The target is a lipoprotein with an SmpA/OmlA domain, from the Comamonadaceae.

Target sequence: MHSPRSCAIAFLVAAALAACANQPPTASGLAMGASQAEARSLWGEPLAVYASKQGSIWFYDTGVRTLQRQRIVFDAQGRVQQQGSAWSRAAFAQVQPGWDSQQVLHHFGPPIRQEAPRSSILQERDDAPQERLRASRPPATAQAKHWLYGFREHTRYYAVVLTVENGRVTAVNIQEDMPQNSF

Its binding site combines strand residues R152, R156, Y157, E176, D177 and M178 with loop residues R65, T155, P179, Q180, N181 and F183. The binder is a helical minibinder of 91 residues.

Starting design: DRALMRAAYRRSPRLRKFMRLAMELHDRIEERNEAQGPGEPLRNNPLFRRLKRAYRRFVREVERRYERGDLDIDEILDEYEPLLEAIRADV

Here is the predicted structure of the unmutated complex.
């Protein structure tokens, strides 16, 4: 049978360990004004770093199945100026045709992957003669690419597909899709 | 591989429910594991191992039947849904 003192001691130790436990990247983030060295010490190496006029933009993933990415803006002195969750319905809803691809990277970081748009049977039929003609030309940098992002709301996963042509977003599609899971 | 599962997911409301249940159980098992204080990693948790095994076997069976040309997702779900429900009952 458990004594009240044993339960209280166990509770206090558990609370203390939770307070000292690892802090995964969270919405509460780093202390304002924290340095880049402090970020690396707490969360490790960033997934991506981009230079900006005022400093740098860092990204961290919190986990494969969470589809959460922290974005941290450091000022020119390497101190946290802004931070928060980068991948959400609200964040992706801001994307419009005409955004350049660097703007996308600075807002969301690198996509999960980039891939050529898949064609339907009808599109493949329509493209076959043109593909033979285009095979005699330099590879087109104008060819559309799908940049895949995502976000999670409870147990629902949403794929975000940005169509990028000539370094600019031309379409945005958000739809529920299969969970990304690393079981 | 993932292309096959994604296509099936898009066509089968029943598969969508199955996979969402797997994600719910993953979340609940992880939360329970963390609530037990400092202890073993999630990968050693018995409920998590049961869930992972059941899910991986499900995916493997889908792929195997597809390669044979006799995939019926509902037949496989009939076999694996009770495994997840048994795990759910233990969480």
């Amino acid at each position: 049978m458990h004594s009240p003192r044993s339960c209280a001691i166990a509770f206090l130790v558990a609370a203390a360990l939770a307070a000292c436990a690892n802090q995964p990247p969270t919405a509460s983030g780093l202390a304002m004004g924290a340095s880049q060295a402090e970020a690396r010490s707490l969360w490790g190496e960033p997934l991506a770093v981009y230079a900006s006029k005022q400093g740098s933009i860092w990204f961290y993933d919190t986990g494969v199945r969470t589809l959460q990415r922290q974005r941290i803006v450091f000022d020119a002195q390497g101190r946290v100026q802004q931070q928060g969750s980068a991948w959400s319905r609200a964040a992706f809803a801001q994307v419009q045709p005409g955004w350049d691809s660097q703007q996308v990277l600075h807002h969301f970081g690198p996509p999960i992957r980039q891939e050529a748009p898949r064609s339907s049977i009808l599109q493949e039929r329509d493209d076959a003669p043109q593909e033979r003609l285009r095979a005699s030309r330099p590879p087109a940098t104008a060819q559309a690419k799908h940049w895949l992002y995502g976000f999670r709301e409870h147990t629902r996963y949403y794929a975000v597909v940005l169509t990028v042509e000539n370094g600019r977003v031309t379409a945005v599609n958000i739809q529920e899709d299969m969970p990304q899971n690393s079981f | 591989d993932r292309a096959l599962m994604r296509a099936a997911y898009r066509r089968s409301p029943r598969l969508r429910k199955f996979m969402r249940l797997a994600m719910e159980l993953h979340d609940r098992i992880e939360e329970r594991n963390e609530a037990q204080g400092p202890g073993e990693p999630l990968r050693n948790n018995p409920l998590f191992r049961r869930l992972k095994r059941a899910y991986r076997r499900f995916v493997r069976e889908v792929e195997r039947r597809y390669e044979r040309g006799d995939l019926d997702i509902d037949e496989i779900l009939d076999e694996y849904e009770p495994l997840l429900e048994a795990i759910r009952a233990d969480v």

Every structure and outcome here is computed, not measured in a laboratory. Each mutant is made from the best design so far and compared with it, and edits always refer to the binder.

Problem: Do R2A, Y9L and E30Y reduce the binder's predicted hold on the target?

Solution: Yes, greatly. Binder Y9, on helix 1, originally hydrogen-bonds to target E176 and lies along E176 to P179, while E30, on helix 2, pairs with target R65. Loop residue R2 only grazes the target. The mutant has no reliable pose, so lost polar bonds are only a possible cause.

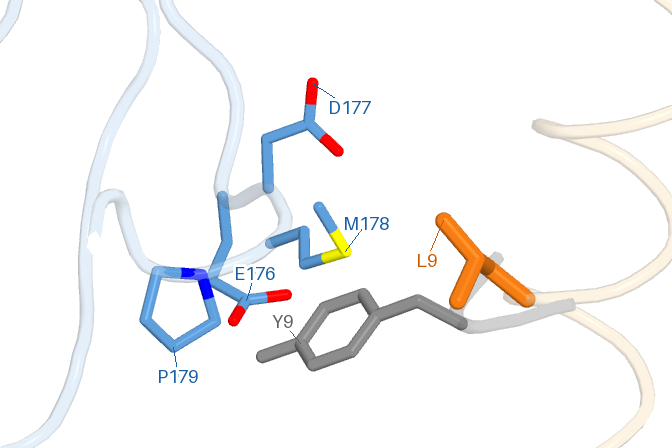
Y9L is overlaid on the earlier pose beside target E176 to P179, with the old side chain gray, the new one orange and target residues blue. Throughout, dashed lines are the polar contacts of just the one model drawn; the text follows the consensus of the predictions, so the two can differ.

Problem: Do Y9N, E24N and H26E leave predicted binding better or worse?

Solution: Much worse, and again the pose is uncertain. Asparagine lacks the broad ring of Y9, and on helix 2, H26E replaces a ring resting against target R65 and F183. Binder E24 has little contact to lose.

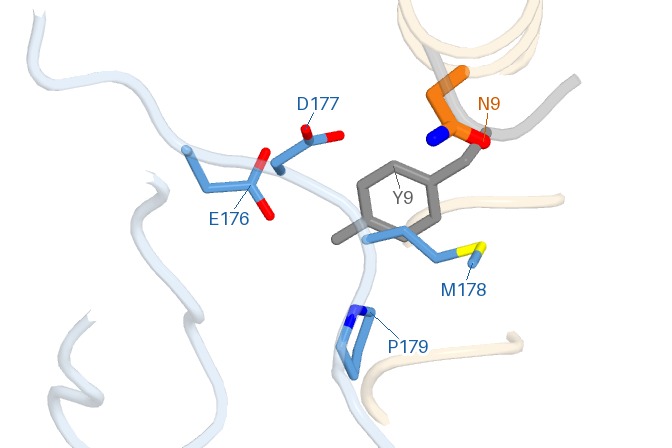
Y9N is overlaid on the earlier pose beside target E176 to P179.

Problem: Are R6A, Y9F and Y55W together predicted to enhance affinity, reduce it or leave it alone?

Solution: They reduce it sharply, leaving no trustworthy pose. On helix 1, alanine cannot make R6's salt bridge to target D177, and phenylalanine lacks Y9's hydrogen-bonding hydroxyl. On helix 3, Y55W enlarges a ring touching target F183. Any of these could matter.

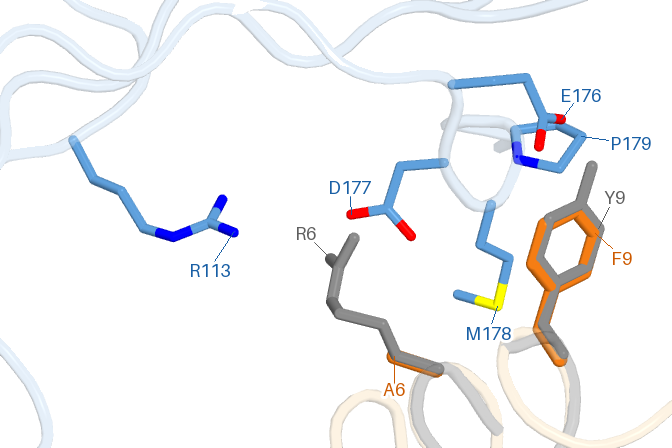
Y9F and R6A are overlaid on the earlier pose with target R113 and E176 to P179.

Problem: Is the mutant with M5Q, E30D and F48L a stronger or weaker binder in the model?

Solution: Weaker, with an unresolved pose. Binder M5, on helix 1, originally meets target M178, and F48, on helix 3, meets target F183. A polar glutamine and a smaller leucine may suit these greasy partners less, while E30D shortens the acid facing target R65.

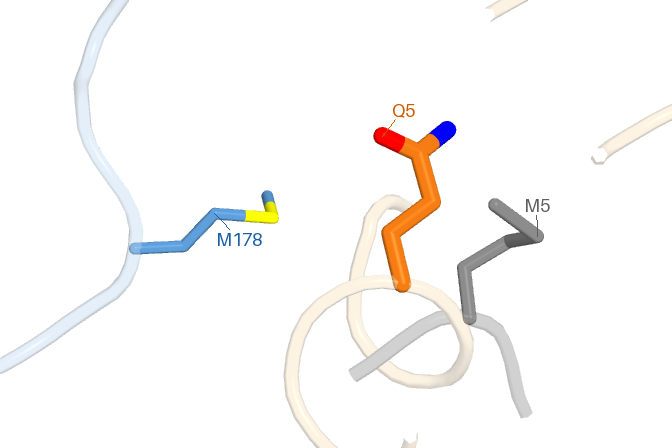
M5Q is shown with target M178.

Problem: Do M5W, A22L and E30D loosen the predicted hold?

Solution: Yes. Binder W5 still meets target M178, L22 on helix 2 gains packing against target F183, and D30 keeps the bridge to target R65. However, binder R6 leaves M178 and R10 loses its bridge to target D177, so the added bulk may unsettle helix 1.

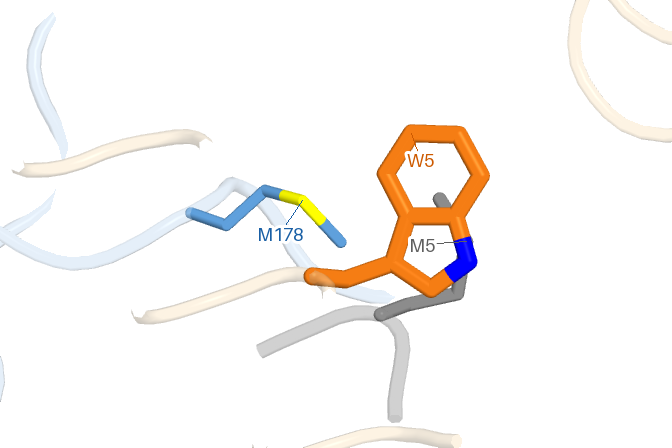
M5W is shown with target M178.

Problem: Is modelled binding better or worse with M23V, P38G and R65A?

Solution: Much better, and all three edits carry forward. On helix 2, binder M23 reaches target R65, Y157, P179 and N181, whereas V23 nestles against T155, Y157 and P179. Binder M19 also gains contact with P179, though R10 loses its bridge. Compact valine may seat the helix better, but binder positions 38 (loop) and 65 (helix 3) could contribute without steadily touching the target.

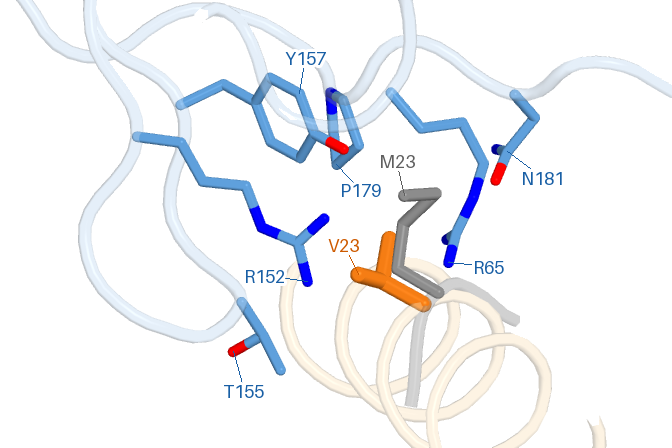
M23V is shown with target R65, R152, T155, Y157, P179 and N181.

Problem: How would you classify the effect of Y9W, N33H and E34A on predicted affinity?

Solution: Affinity-enhancing, so these edits are kept too. Binder W9 gives up tyrosine's hydrogen bond to target E176 but spreads across E176 to P179, while binder R20 loses its bridge to E176. The larger ring plausibly compensates by covering more surface. Positions 33 and 34, on helix 2, make no lasting contact.

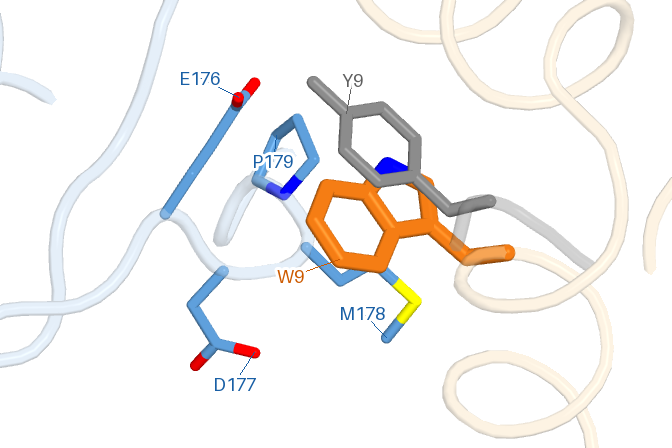
Y9W is shown with target E176 to P179.

Problem: Do L21E, V23D and H26L make a stronger or weaker predicted binder?

Solution: A far weaker one. Binder D23 bridges to target R65 and R152 and hydrogen-bonds to Y157, but gives up valine's packing on T155 and P179. L26 keeps target F183 but loses histidine's hydrogen bond to target R65, and position 21 stays off the interface. New salt bridges may not repay the cost of taking a charge out of water.

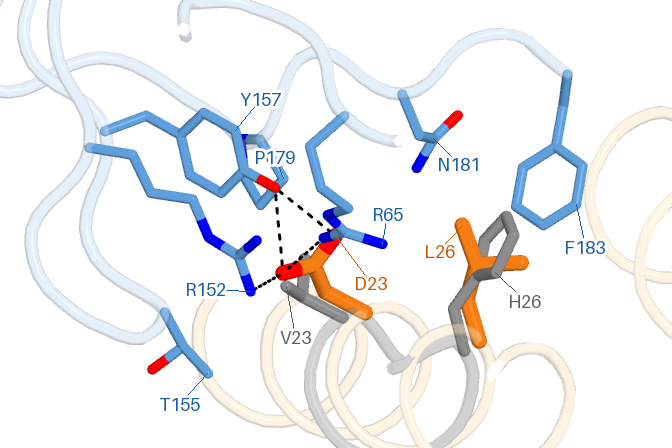
V23D and H26L are shown with target R65, R152, T155, Y157, P179 and F183.

Problem: Is the modelled hold reduced by H26E, E30N and F48N?

Solution: Yes. Binder E26 bridges to target R65 and hydrogen-bonds to S182, but neutral N30 lets go of R65 and small, polar N48 leaves target F183. The losses appear to outweigh the gains.

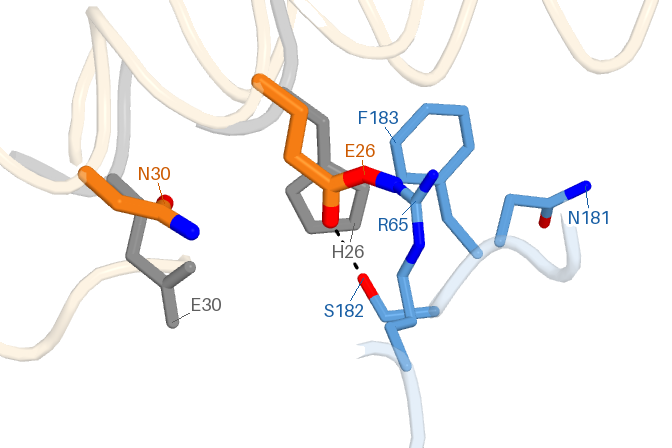
H26E and E30N are shown with target R65, N181, S182 and F183.

Problem: With W9Y, R32A and L83Q, is binding expected to be better or worse?

Solution: Worse. Tyrosine recovers its hydrogen bond to target E176 but no longer packs against it. This again points toward tryptophan, although the edits at 32 (helix 2) and 83 (helix 4), both outside the interface, might affect the fold.

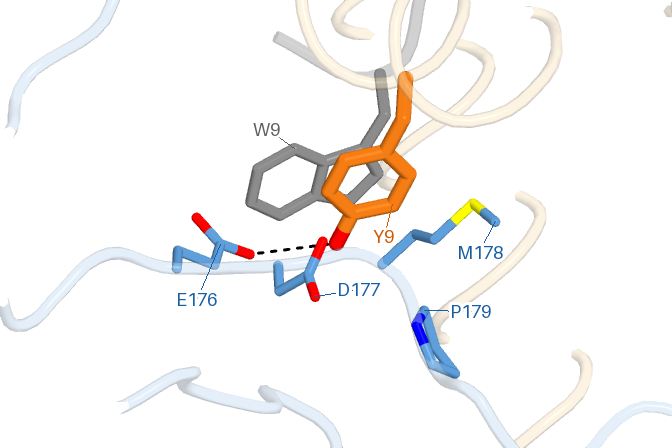
W9Y is shown with target E176 to P179.

Problem: Are M19F, V23M and A65R affinity-enhancing, affinity-reducing or neutral in the prediction?

Solution: Strongly affinity-reducing. Binder F19, on helix 2, keeps methionine's partners, target M178 and P179, and M23 extends to target R65 and N181 again. The binder's restored R65 makes no steady contact. The contacts do not explain the drop, though crowding is possible.

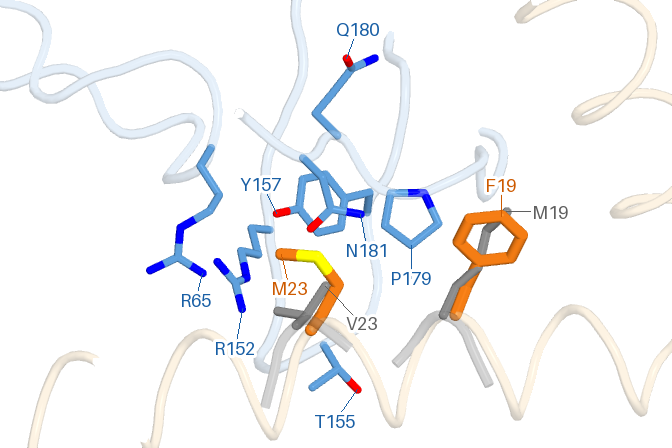
V23M and M19F are shown with target R65, T155, Y157, P179 and N181.

Problem: Is the mutant with E24N, D27N and E30G predicted to bind more strongly or more weakly?

Solution: Far more weakly. On helix 2, binder D27 loses its bridges to target R65 and R152, position 30 loses its own to R65, and H26 also parts from R65. Position 24 still just brushes target T155. These arginines seem to need negative partners, and glycine may also destabilize the helix.

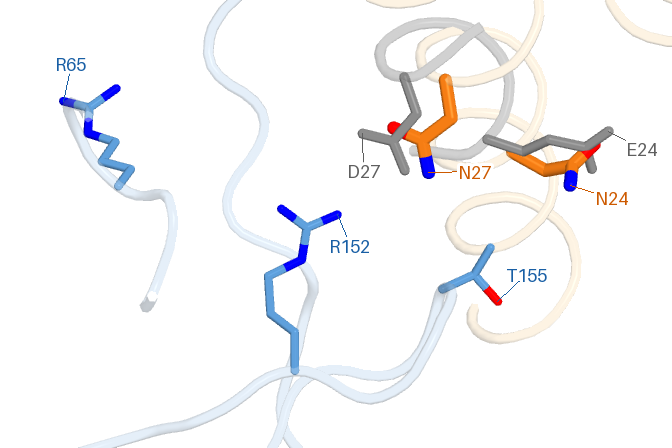
D27N and E24N are shown with target R65, R152 and T155.

Problem: Do V23A, E30D and K52M weaken the computed hold?

Solution: Yes, severely. Binder A23 touches target P179 but no longer T155 or Y157, suggesting that alanine underfills the space. D30 keeps its bridge, and M52 on helix 3 meets target F183 as lysine does.

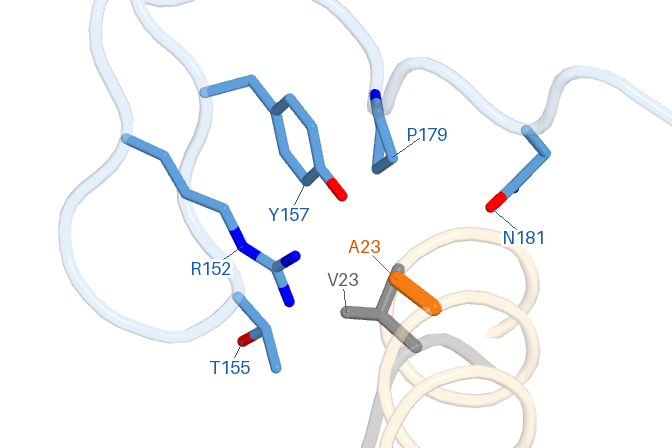
V23A is shown with target R152, T155, Y157, P179 and N181.

Problem: Do H26R, E61R and D90A make predicted binding better or worse?

Solution: Worse. Binder R26 hydrogen-bonds to target Y157 and N181 but brings a positive charge near R152, and both it and binder D27 lose target R65. Repulsion is a likely contributor. Positions 61 (helix 3) and 90 (helix 4) lie off the interface.

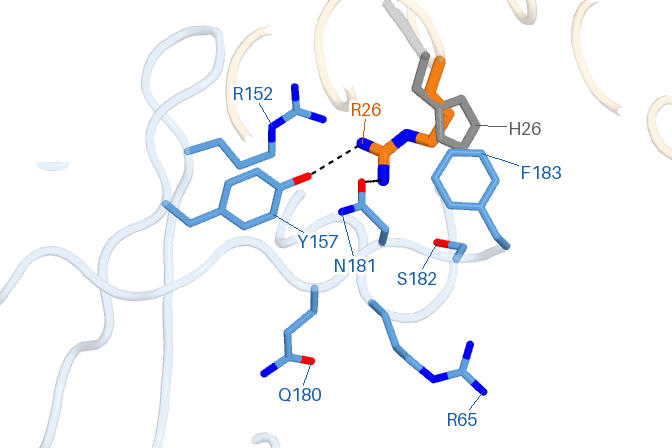
H26R is shown with target R65, R152, Y157, N181 and F183.

Problem: How should M19Q, K52R and Y55N be classed for predicted affinity?

Solution: As affinity-reducing. The pose shifts, and although binder Q19 and N55 touch target F183, positions 26, 48 and 52 lose it, and V23 leaves target P179. Polar replacements may anchor this hydrophobic surface less well.

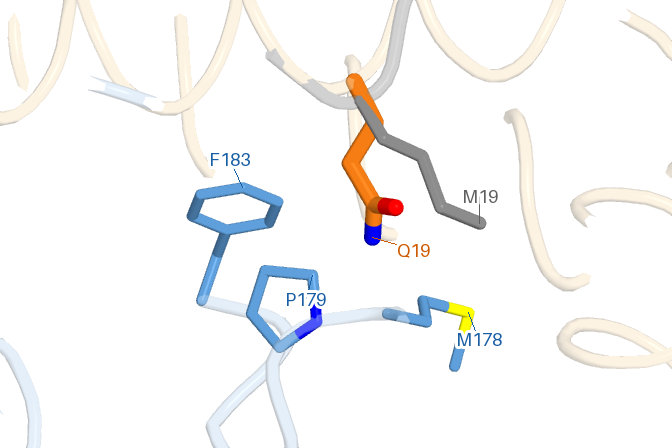
M19Q is shown with target M178, P179 and F183.

Problem: Do R2I, R20M and F48L give a stronger or weaker modelled binder?

Solution: A much weaker one. Binder I2 loses arginine's hydrogen bond to the target P179 backbone and most of its contact with M178, while L48 falls short of target F183. M20, on helix 2, keeps packing against target T155 and R156 and removes a like-charge pairing with R156, but any relief appears insufficient.

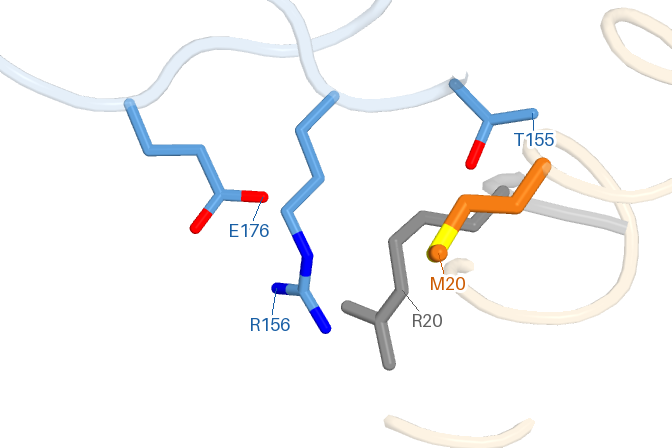
R20M is shown with target T155, R156 and E176.

Problem: Does the predicted hold suffer with M5F, R6H and Y55V?

Solution: Yes, greatly. Binder H6 makes a hydrogen bond to target D177 in place of a salt bridge, and binder R20 regains its bridge to target E176. F5 still meets target M178, and the smaller V55 still meets target F183. Losing R6's charge may matter, but the contacts only partly explain so large a drop.

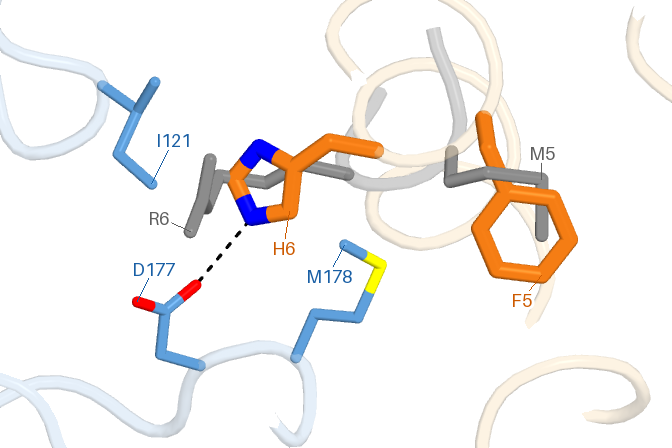
R6H and M5F are shown with target I121, D177 and M178, with the old binder overlaid on the new pose.

The best design overall carries Y9W, M23V, N33H, E34A, P38G and R65A. It is predicted to bind far better than the start, with a confidently modelled interface.

Final design: DRALMRAAWRRSPRLRKFMRLAVELHDRIEERHAAQGGGEPLRNNPLFRRLKRAYRRFVREVERAYERGDLDIDEILDEYEPLLEAIRADV

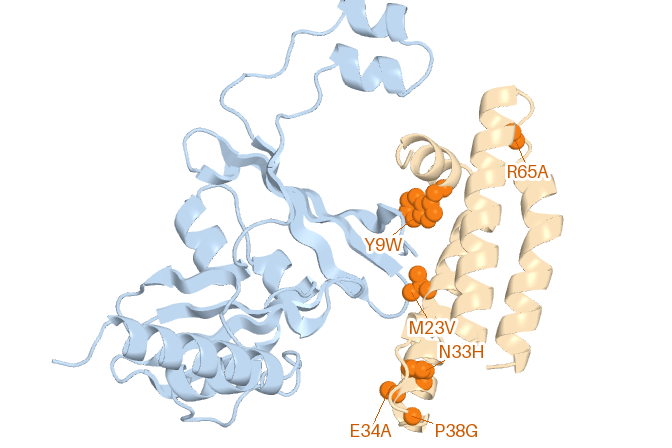
The final complex is shown with the target pale blue, the binder pale orange and the changed side chains as orange spheres.

Because edits always come in groups, the preference at any single position is an inference. The predictions favor a broad tryptophan at binder position 9 over target E176 to P179, with M5 and M19 against target M178, R6 pairing with target D177, and R2 reaching the target P179 backbone. At position 23 they favor a compact, hydrophobic valine against target T155, Y157 and P179.

They also favor acids at binder positions 27 and 30, facing the target's R65 and R152 patch, with histidine at 26. Around target F183, they favor keeping binder F48, L51, K52 and Y55, with R56 bonding to its backbone.

The predictions argue against smaller side chains at 9 or 48, against alanine, methionine or aspartate at 23, and against neutralizing the acids or adding positive charge beside the target's arginines. Extra contacts alone do not ensure a better predicted binder.